# Nanobody variants against a heavy-metal-associated domain-containing protein

The target was a heavy-metal-associated domain-containing protein from Flavobacteriaceae.

Target sequence: MRKLATLKNFKTAEGRKIISRNLPRIKDIVILDMDVENSTITFLHANKAALERVKSDLKCLGFPICDLQDQNKKSFVSKKNQLINS

Starting nanobody, numbered sequentially along the chain: QVQLVESGGGLVQAGGSLRLSCAASGFTNSLYVLGWYRQAPGKEREFVAAILSYDGSTYYADSVKGRFTISRDNAKNTVYLQMNSLKPEDTAVYYCAVSKIYSSTNEEDYLYWGQGTQVTVSS

A model of the two together, with the target as the first chain:
Amino acid sequence: MRKLATLKNFKTAEGRKIISRNLPRIKDIVILDMDVENSTITFLHANKAALERVKSDLKCLGFPICDLQDQNKKSFVSKKNQLINS
Amino acid sequence: QVQLVESGGGLVQAGGSLRLSCAASGFTNSLYVLGWYRQAPGKEREFVAAILSYDGSTYYADSVKGRFTISRDNAKNTVYLQMNSLKPEDTAVYYCAVSKIYSSTNEEDYLYWGQGTQVTVSS
Repeated sequence: MRKLATLKNFKTAEGRKIISRNLPRIKDIVILDMDVENSTITFLHANKAALERVKSDLKCLGFPICDLQDQNKKSFVSKKNQLINS
Repeated sequence: QVQLVESGGGLVQAGGSLRLSCAASGFTNSLYVLGWYRQAPGKEREFVAAILSYDGSTYYADSVKGRFTISRDNAKNTVYLQMNSLKPEDTAVYYCAVSKIYSSTNEEDYLYWGQGTQVTVSS
């Protein structure tokens, strides 16, 4: 599962270092990109428990998620199939 | 304990090829990034290539694109760097490293490092 998260307070290289040192400790995630200019991270998670741990750890680090978008192509295929069938 | 052991370095003439190997052990995560870095004498360590465990996606430094290929053998838990069309500028100690941050060029984002293997390209 691939996610794009917009984070509060994530605007500096210091914030990037904090996330880089702490978030990778979570089992079953990989950070794909960190963009301090747009205050976003893109990451993979293997299961829902890993996702919930990302949310809680970011909040504890001072970078709570304020927007979270799915980038899983299977979700888009499902929506297209519904539109075609209706 | 995660352990990374590089092999395959050596002396080769310009235009030649080498294949480096990185054997990883003790790693239980299903999602990770394995990358290659290199350091030439008097220079900073620089990113070369990386592969993502999730889907085998690869990422290369511009200086090696089209000449180097990173690949992975899950059965042997080994990552390879095939280096073709070698140039004297490729002379360096090559390190493999593991991260949980894909496409990062910051060595601080890599959790585990190998000891390195010397590659020397003569003109």

None of these binders was made or tested, and all structures and binding effects are computed predictions.

1. The K100R variant was predicted to bind more strongly than the starting design. In CDR3, Lys100 had hydrogen-bonded to the backbone of target Pro24 and Ile26. Arg100 kept the bond to Pro24, the packing against that residue and a backbone-to-backbone bond with target Ile31, but lost the Ile26 bond. The binder also repositioned, and its Asn29 gained a hydrogen bond to target Asp28, so the benefit may have come from the overall fit. This variant became the running best.

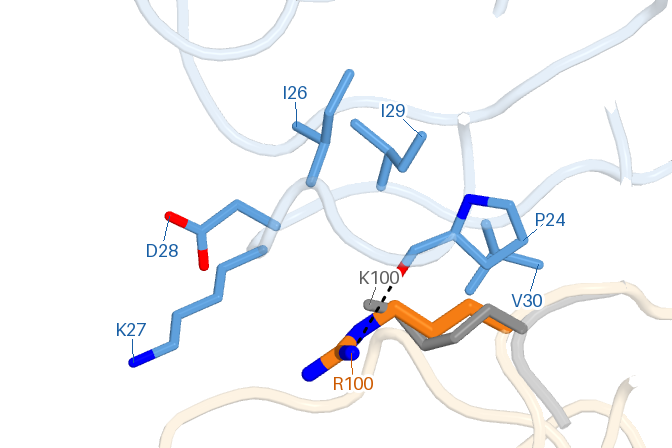
K100R near target Pro24, Ile26 and Asp28, with the old side chain in gray, the new one in orange and target residues in blue. Dashes in these pictures mark polar contacts in a single prediction; the text goes by what most predictions agree on, which may be fewer bonds.

2. The predicted affinity with R100W fell far below that of the running best. Arg100 had donated a hydrogen bond to the backbone of target Pro24, in a helix. With tryptophan, no reliable bound structure emerged. A rigid, bulky ring probably could not reach that backbone as a long, flexible side chain could.

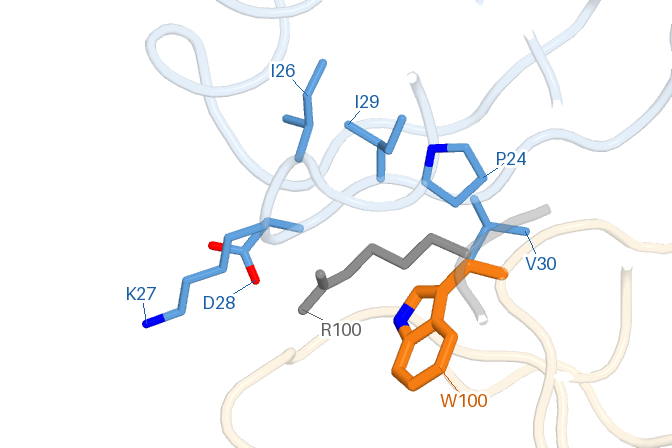
R100W beside target Pro24, Ile26 and Ile29.

3. The predicted change in binding for L52M was a decrease. Leu52, in CDR2, had rested against Val30 on a target strand. Methionine is also hydrophobic, but it is unbranched and more flexible, and may have fitted that surface less well. The variant's placement was too uncertain to confirm this.

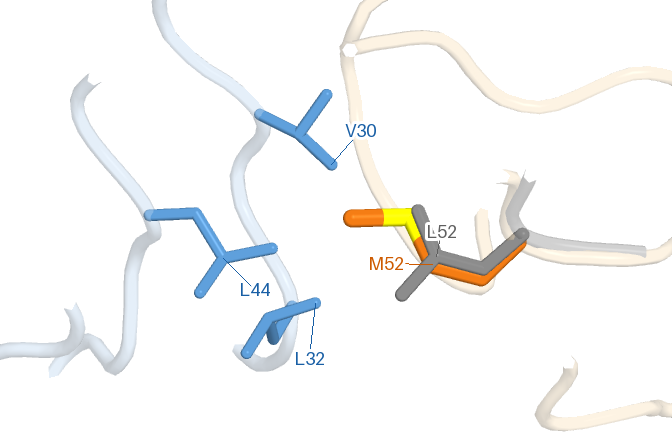
L52M with target Val30, Leu32 and Leu44, the variant overlaid on the earlier design's pose.

4. For predicted binding, Y102I was highly detrimental. Tyr102, in CDR3, had formed a backbone-to-backbone hydrogen bond with target Ile31 and lain against target Leu32. The isoleucine variant could not be placed with confidence. Since isoleucine offers the same backbone groups, the loss suggests that the broad aromatic ring mattered.

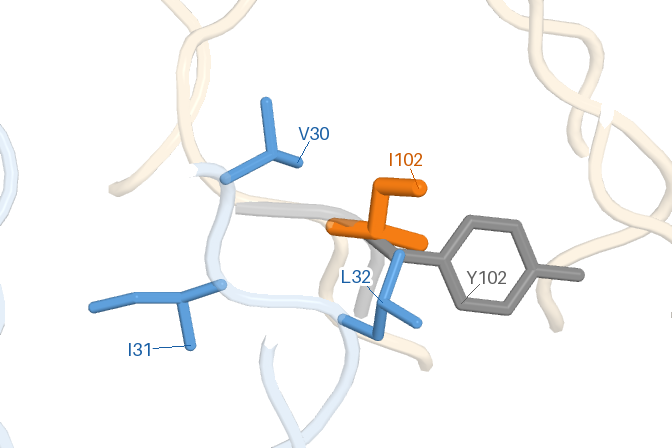
Y102I beside target Val30, Ile31 and Leu32.

5. The N29S variant, set against the running best, was a stronger binder in the prediction. Asn29, in CDR1, had hydrogen-bonded to Asp28 in a target loop. Ser29 kept a hydrogen bond and also nestled against Asp28 as the binder settled into a different position. A hydroxyl pairs well with aspartate, and the shorter side chain probably allowed a closer approach. The swap joined K100R in the running best.

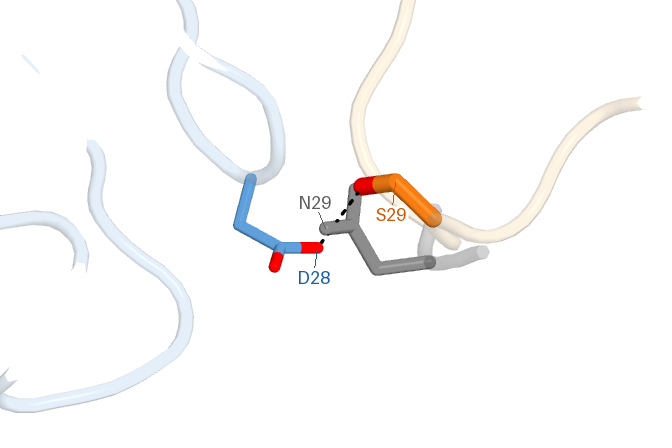
N29S next to target Asp28, with the old binder overlaid on the new pose.

6. The computed affinity with Y54F trailed that of the running best. The swap removed the hydroxyl from a CDR2 ring that lay against Leu44 on a target strand. Phe54 touched Leu44 just as Tyr54 had, so the contacts did not explain the decline.

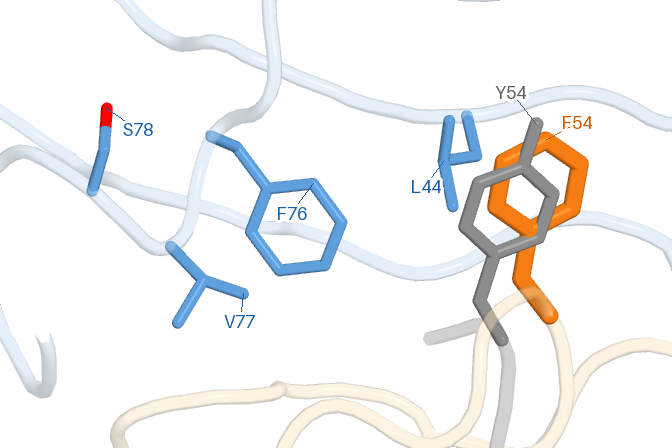
Y54F with target Leu44, Phe76 and Val77.

7. R100L brought a large decrease in predicted binding. In the running best, Arg100 now lay against target Pro24, Ile26 and Ile29 while bonding to the Pro24 backbone. The leucine variant yielded no dependable complex. Leucine could suit those nonpolar neighbors, but it is shorter and has no side-chain hydrogen-bond donor, which probably counted against it.

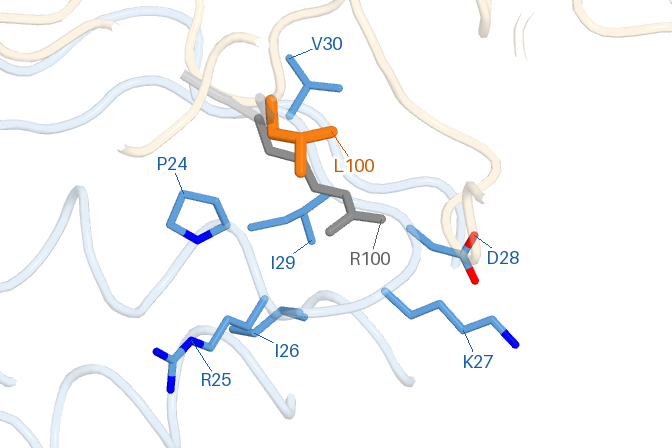
R100L among target Pro24, Ile26 and Ile29.

8. For modelled binding, S103G was highly beneficial. Ser103, in CDR3, had only grazed target Leu32. Gly103 formed a backbone-to-backbone hydrogen bond with Leu83, in a loop near the target's C-terminus. Glycine has no side chain and can adopt backbone angles that other residues resist, and either property could have let the two chains meet. The swap was carried forward with K100R and N29S.

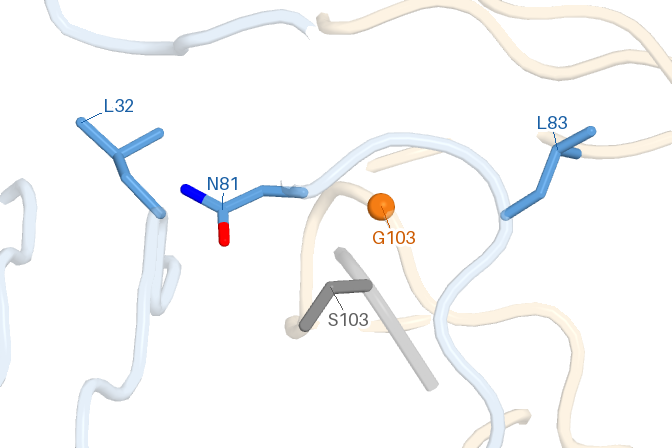
S103G with target Leu32, Asn81 and Leu83.

9. The R100I variant was predicted to be a much weaker binder than the running best. Arg100 had been lying along target Pro24, Ile26 and Lys27. Ile100 lost those contacts and the hydrogen bond to Pro24, touching target Ile29 instead, and the binder moved. The backbone bond with target Ile31 survived, suggesting that backbone pairing and a hydrophobic contact could not replace arginine's reach and polar tip.

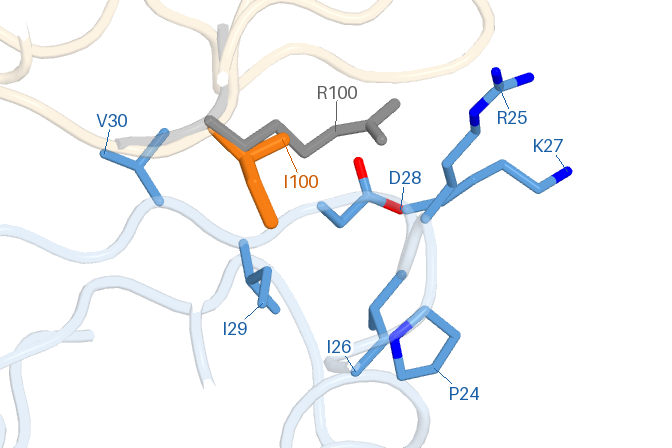
R100I near target Pro24, Ile26, Lys27 and Ile29.

10. The affinity expected from R100S was far lower than that of the running best. Ser100 still touched target Pro24 and paired with the backbone of target Ile31, but it lost the Pro24 hydrogen bond and the contacts with target Ile26 and Lys27. Binder Ser29 and Ser30 gained hydrogen bonds to target Asp28, which did not compensate. Serine is polar but was apparently too short for this site.

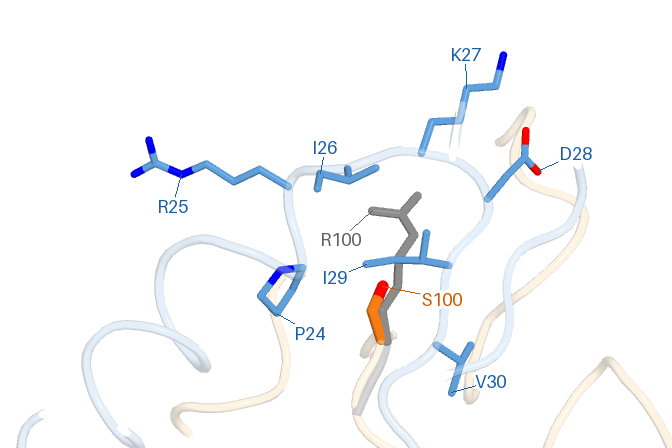
R100S near target Pro24, Ile26, Lys27 and Asp28.

11. The computed change in binding for Y32G was a decrease. This CDR1 position only brushed target Val30, whether as tyrosine or glycine. The losses appeared elsewhere: binder Ser29 no longer bonded to target Asp28, binder Leu52 left target Leu44, and binder Arg100 left target Ile26. Tyr32 may therefore have helped hold the binding loops in shape.

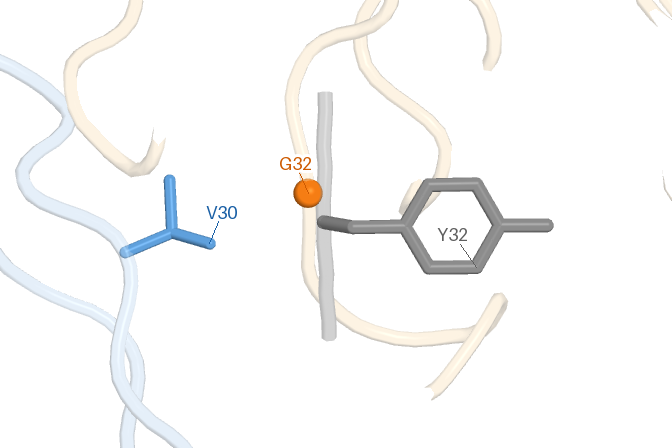
Y32G beside target Val30.

12. S104D was predicted to be very detrimental to binding. Ser104, in CDR3, had lightly touched target Ile84, whereas Asp104 made no lasting contact. The binder changed position, and its Arg100 lost touch with target Ile26. A negative charge may have been unwelcome beside a hydrophobic residue, or it may have disturbed the loop next to binder Gly103.

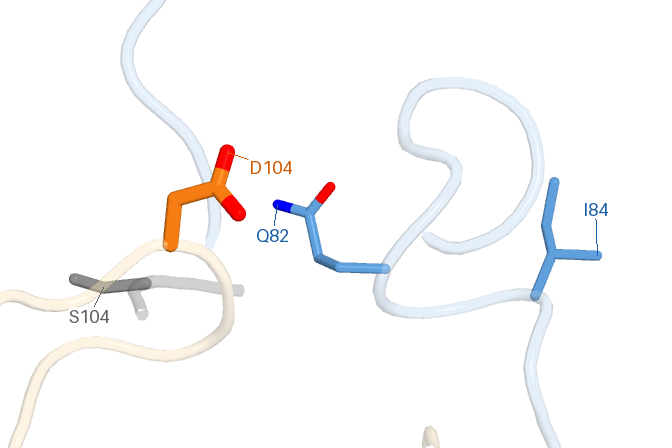
S104D with target Gln82 and Ile84.

13. The G103W variant, compared with the running best, was a far weaker binder in the model. Gly103's backbone bond with target Leu83 disappeared, and Trp103 made only glancing contacts with target Leu32, Phe76, Asn81 and Asn85. Serine had also lacked that bond, which suggests that it depended on glycine's small size or flexibility.

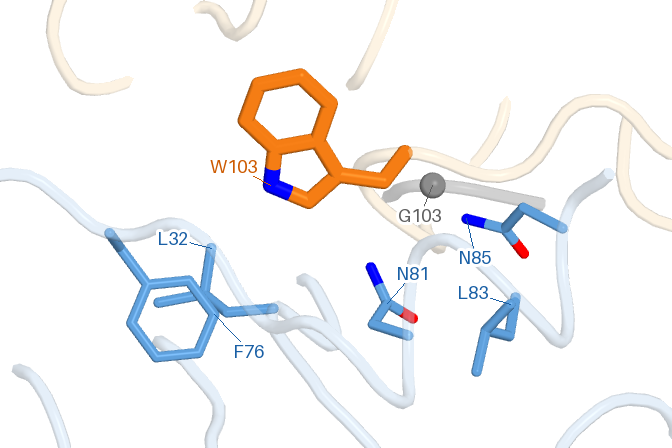
G103W among target Leu32, Phe76, Asn81, Leu83 and Asn85.

14. The predicted affinity with V33R lagged far behind that of the running best. Val33, in CDR1, had made only marginal contact with target Val30, yet the arginine variant had no trustworthy bound arrangement. So light a contact does not explain the loss, though a long, charged side chain may have crowded this nonpolar spot.

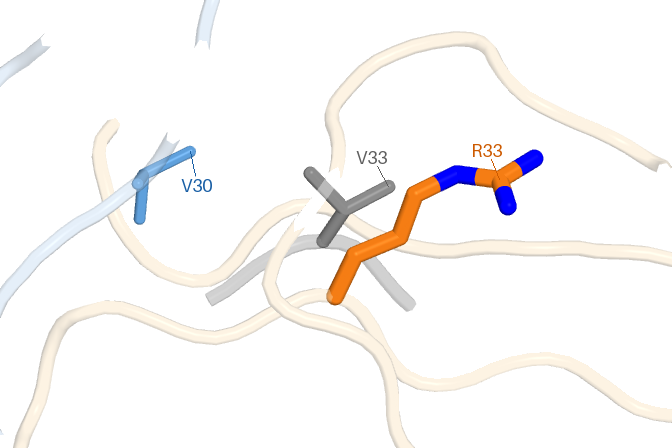
V33R beside target Val30.

15. N106M produced essentially no change in predicted binding. Asn106, in CDR3, had just skimmed target Asn85, and Met106 found no persistent partner. The position seemed to lie at the edge of the interface, where neither side chain contributed much. The running best kept asparagine.

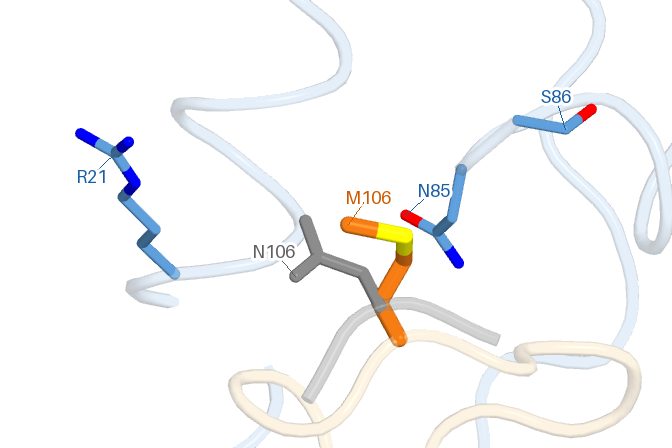
N106M with target Arg21, Asn85 and Ser86.

16. For computed binding, Y102W was about neutral. Trp102 retained Tyr102's backbone bond with target Ile31 and its packing against target Leu32. It lost the contact that tyrosine by now made with target Phe76, and binder Leu52 lost touch with target Leu44. Together with the isoleucine result, this suggested that the site favored an aromatic ring and could accept a larger one. Tyrosine was retained.

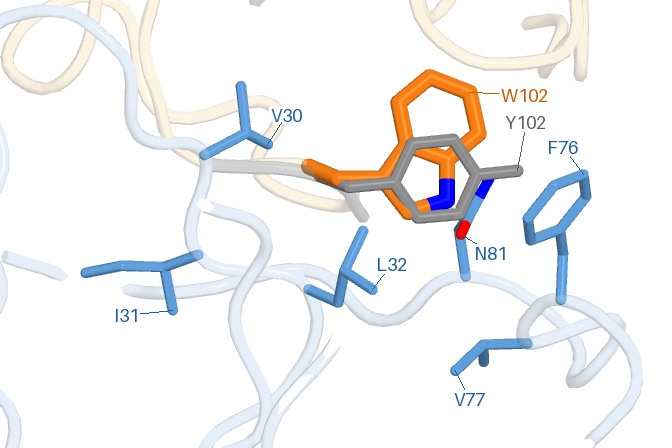
Y102W with target Ile31, Leu32 and Phe76.

17. The Y54F variant, now made on the running best containing S103G, was predicted to be a roughly equivalent binder. Either ring again rested against target Leu44. The contacts did not show why the same swap had been unfavorable earlier, but removing the hydroxyl helped in neither background. Tyr54 stayed.

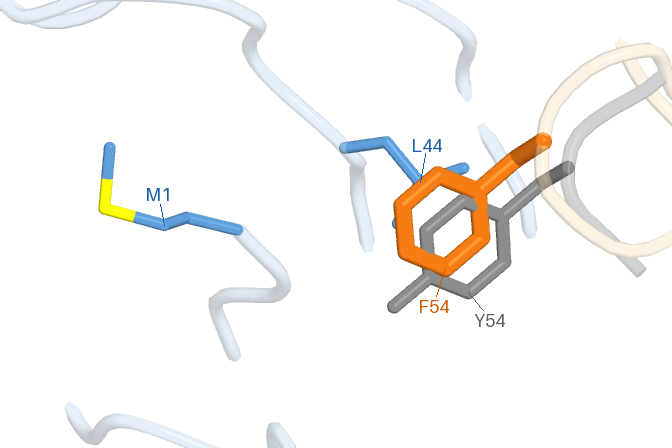
Y54F with target Met1 and Leu44.

The best design overall was N29S/K100R/S103G, from variant 8. It was predicted to bind far more strongly than the starting nanobody, with a confidently modelled interface.

Final sequence: QVQLVESGGGLVQAGGSLRLSCAASGFTSSLYVLGWYRQAPGKEREFVAAILSYDGSTYYADSVKGRFTISRDNAKNTVYLQMNSLKPEDTAVYYCAVSRIYGSTNEEDYLYWGQGTQVTVSS

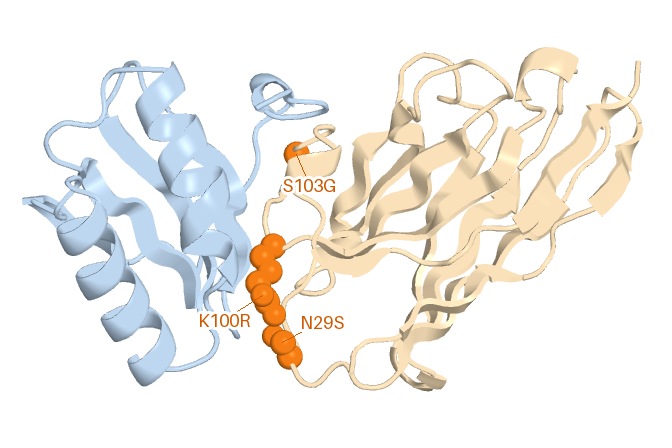
The final complex, with the target in pale blue, the binder in pale orange and the side chains that differ from the start as orange spheres.

For this target, the predictions favored a CDR3 that paired its backbone with the target's, through binder positions 100 and 102 at target Ile31 and position 103 at target Leu83. Position 100 called for a long side chain able to donate a hydrogen bond to the backbone of target Pro24, and arginine did best. Position 102 favored an aromatic ring against target Leu32, and position 103 favored glycine. In CDR1, a small hydroxyl-bearing residue at position 29 suited target Asp28. In CDR2, Leu52 and Tyr54 covered target Leu44, with Leu52 also reaching target Val30 and Phe76.

Other contacts in the final model were never varied. Binder Leu31 lay against target Ile29, Leu44, His45 and Ala46, and binder Ile101 against target Ser20, Pro24 and Ile31. Binder Asp55 and Ser57 touched target Phe76, binder Thr105 touched target Leu83, and binder Glu108 formed a salt bridge with target Arg21.

The predictions argued against short or hydrophobic residues at binder position 100, isoleucine at 102, bulk at 103 and methionine at 52. They also disfavored glycine at 32, arginine at 33 and aspartate at 104, so even positions that hardly met the target were not all free to change.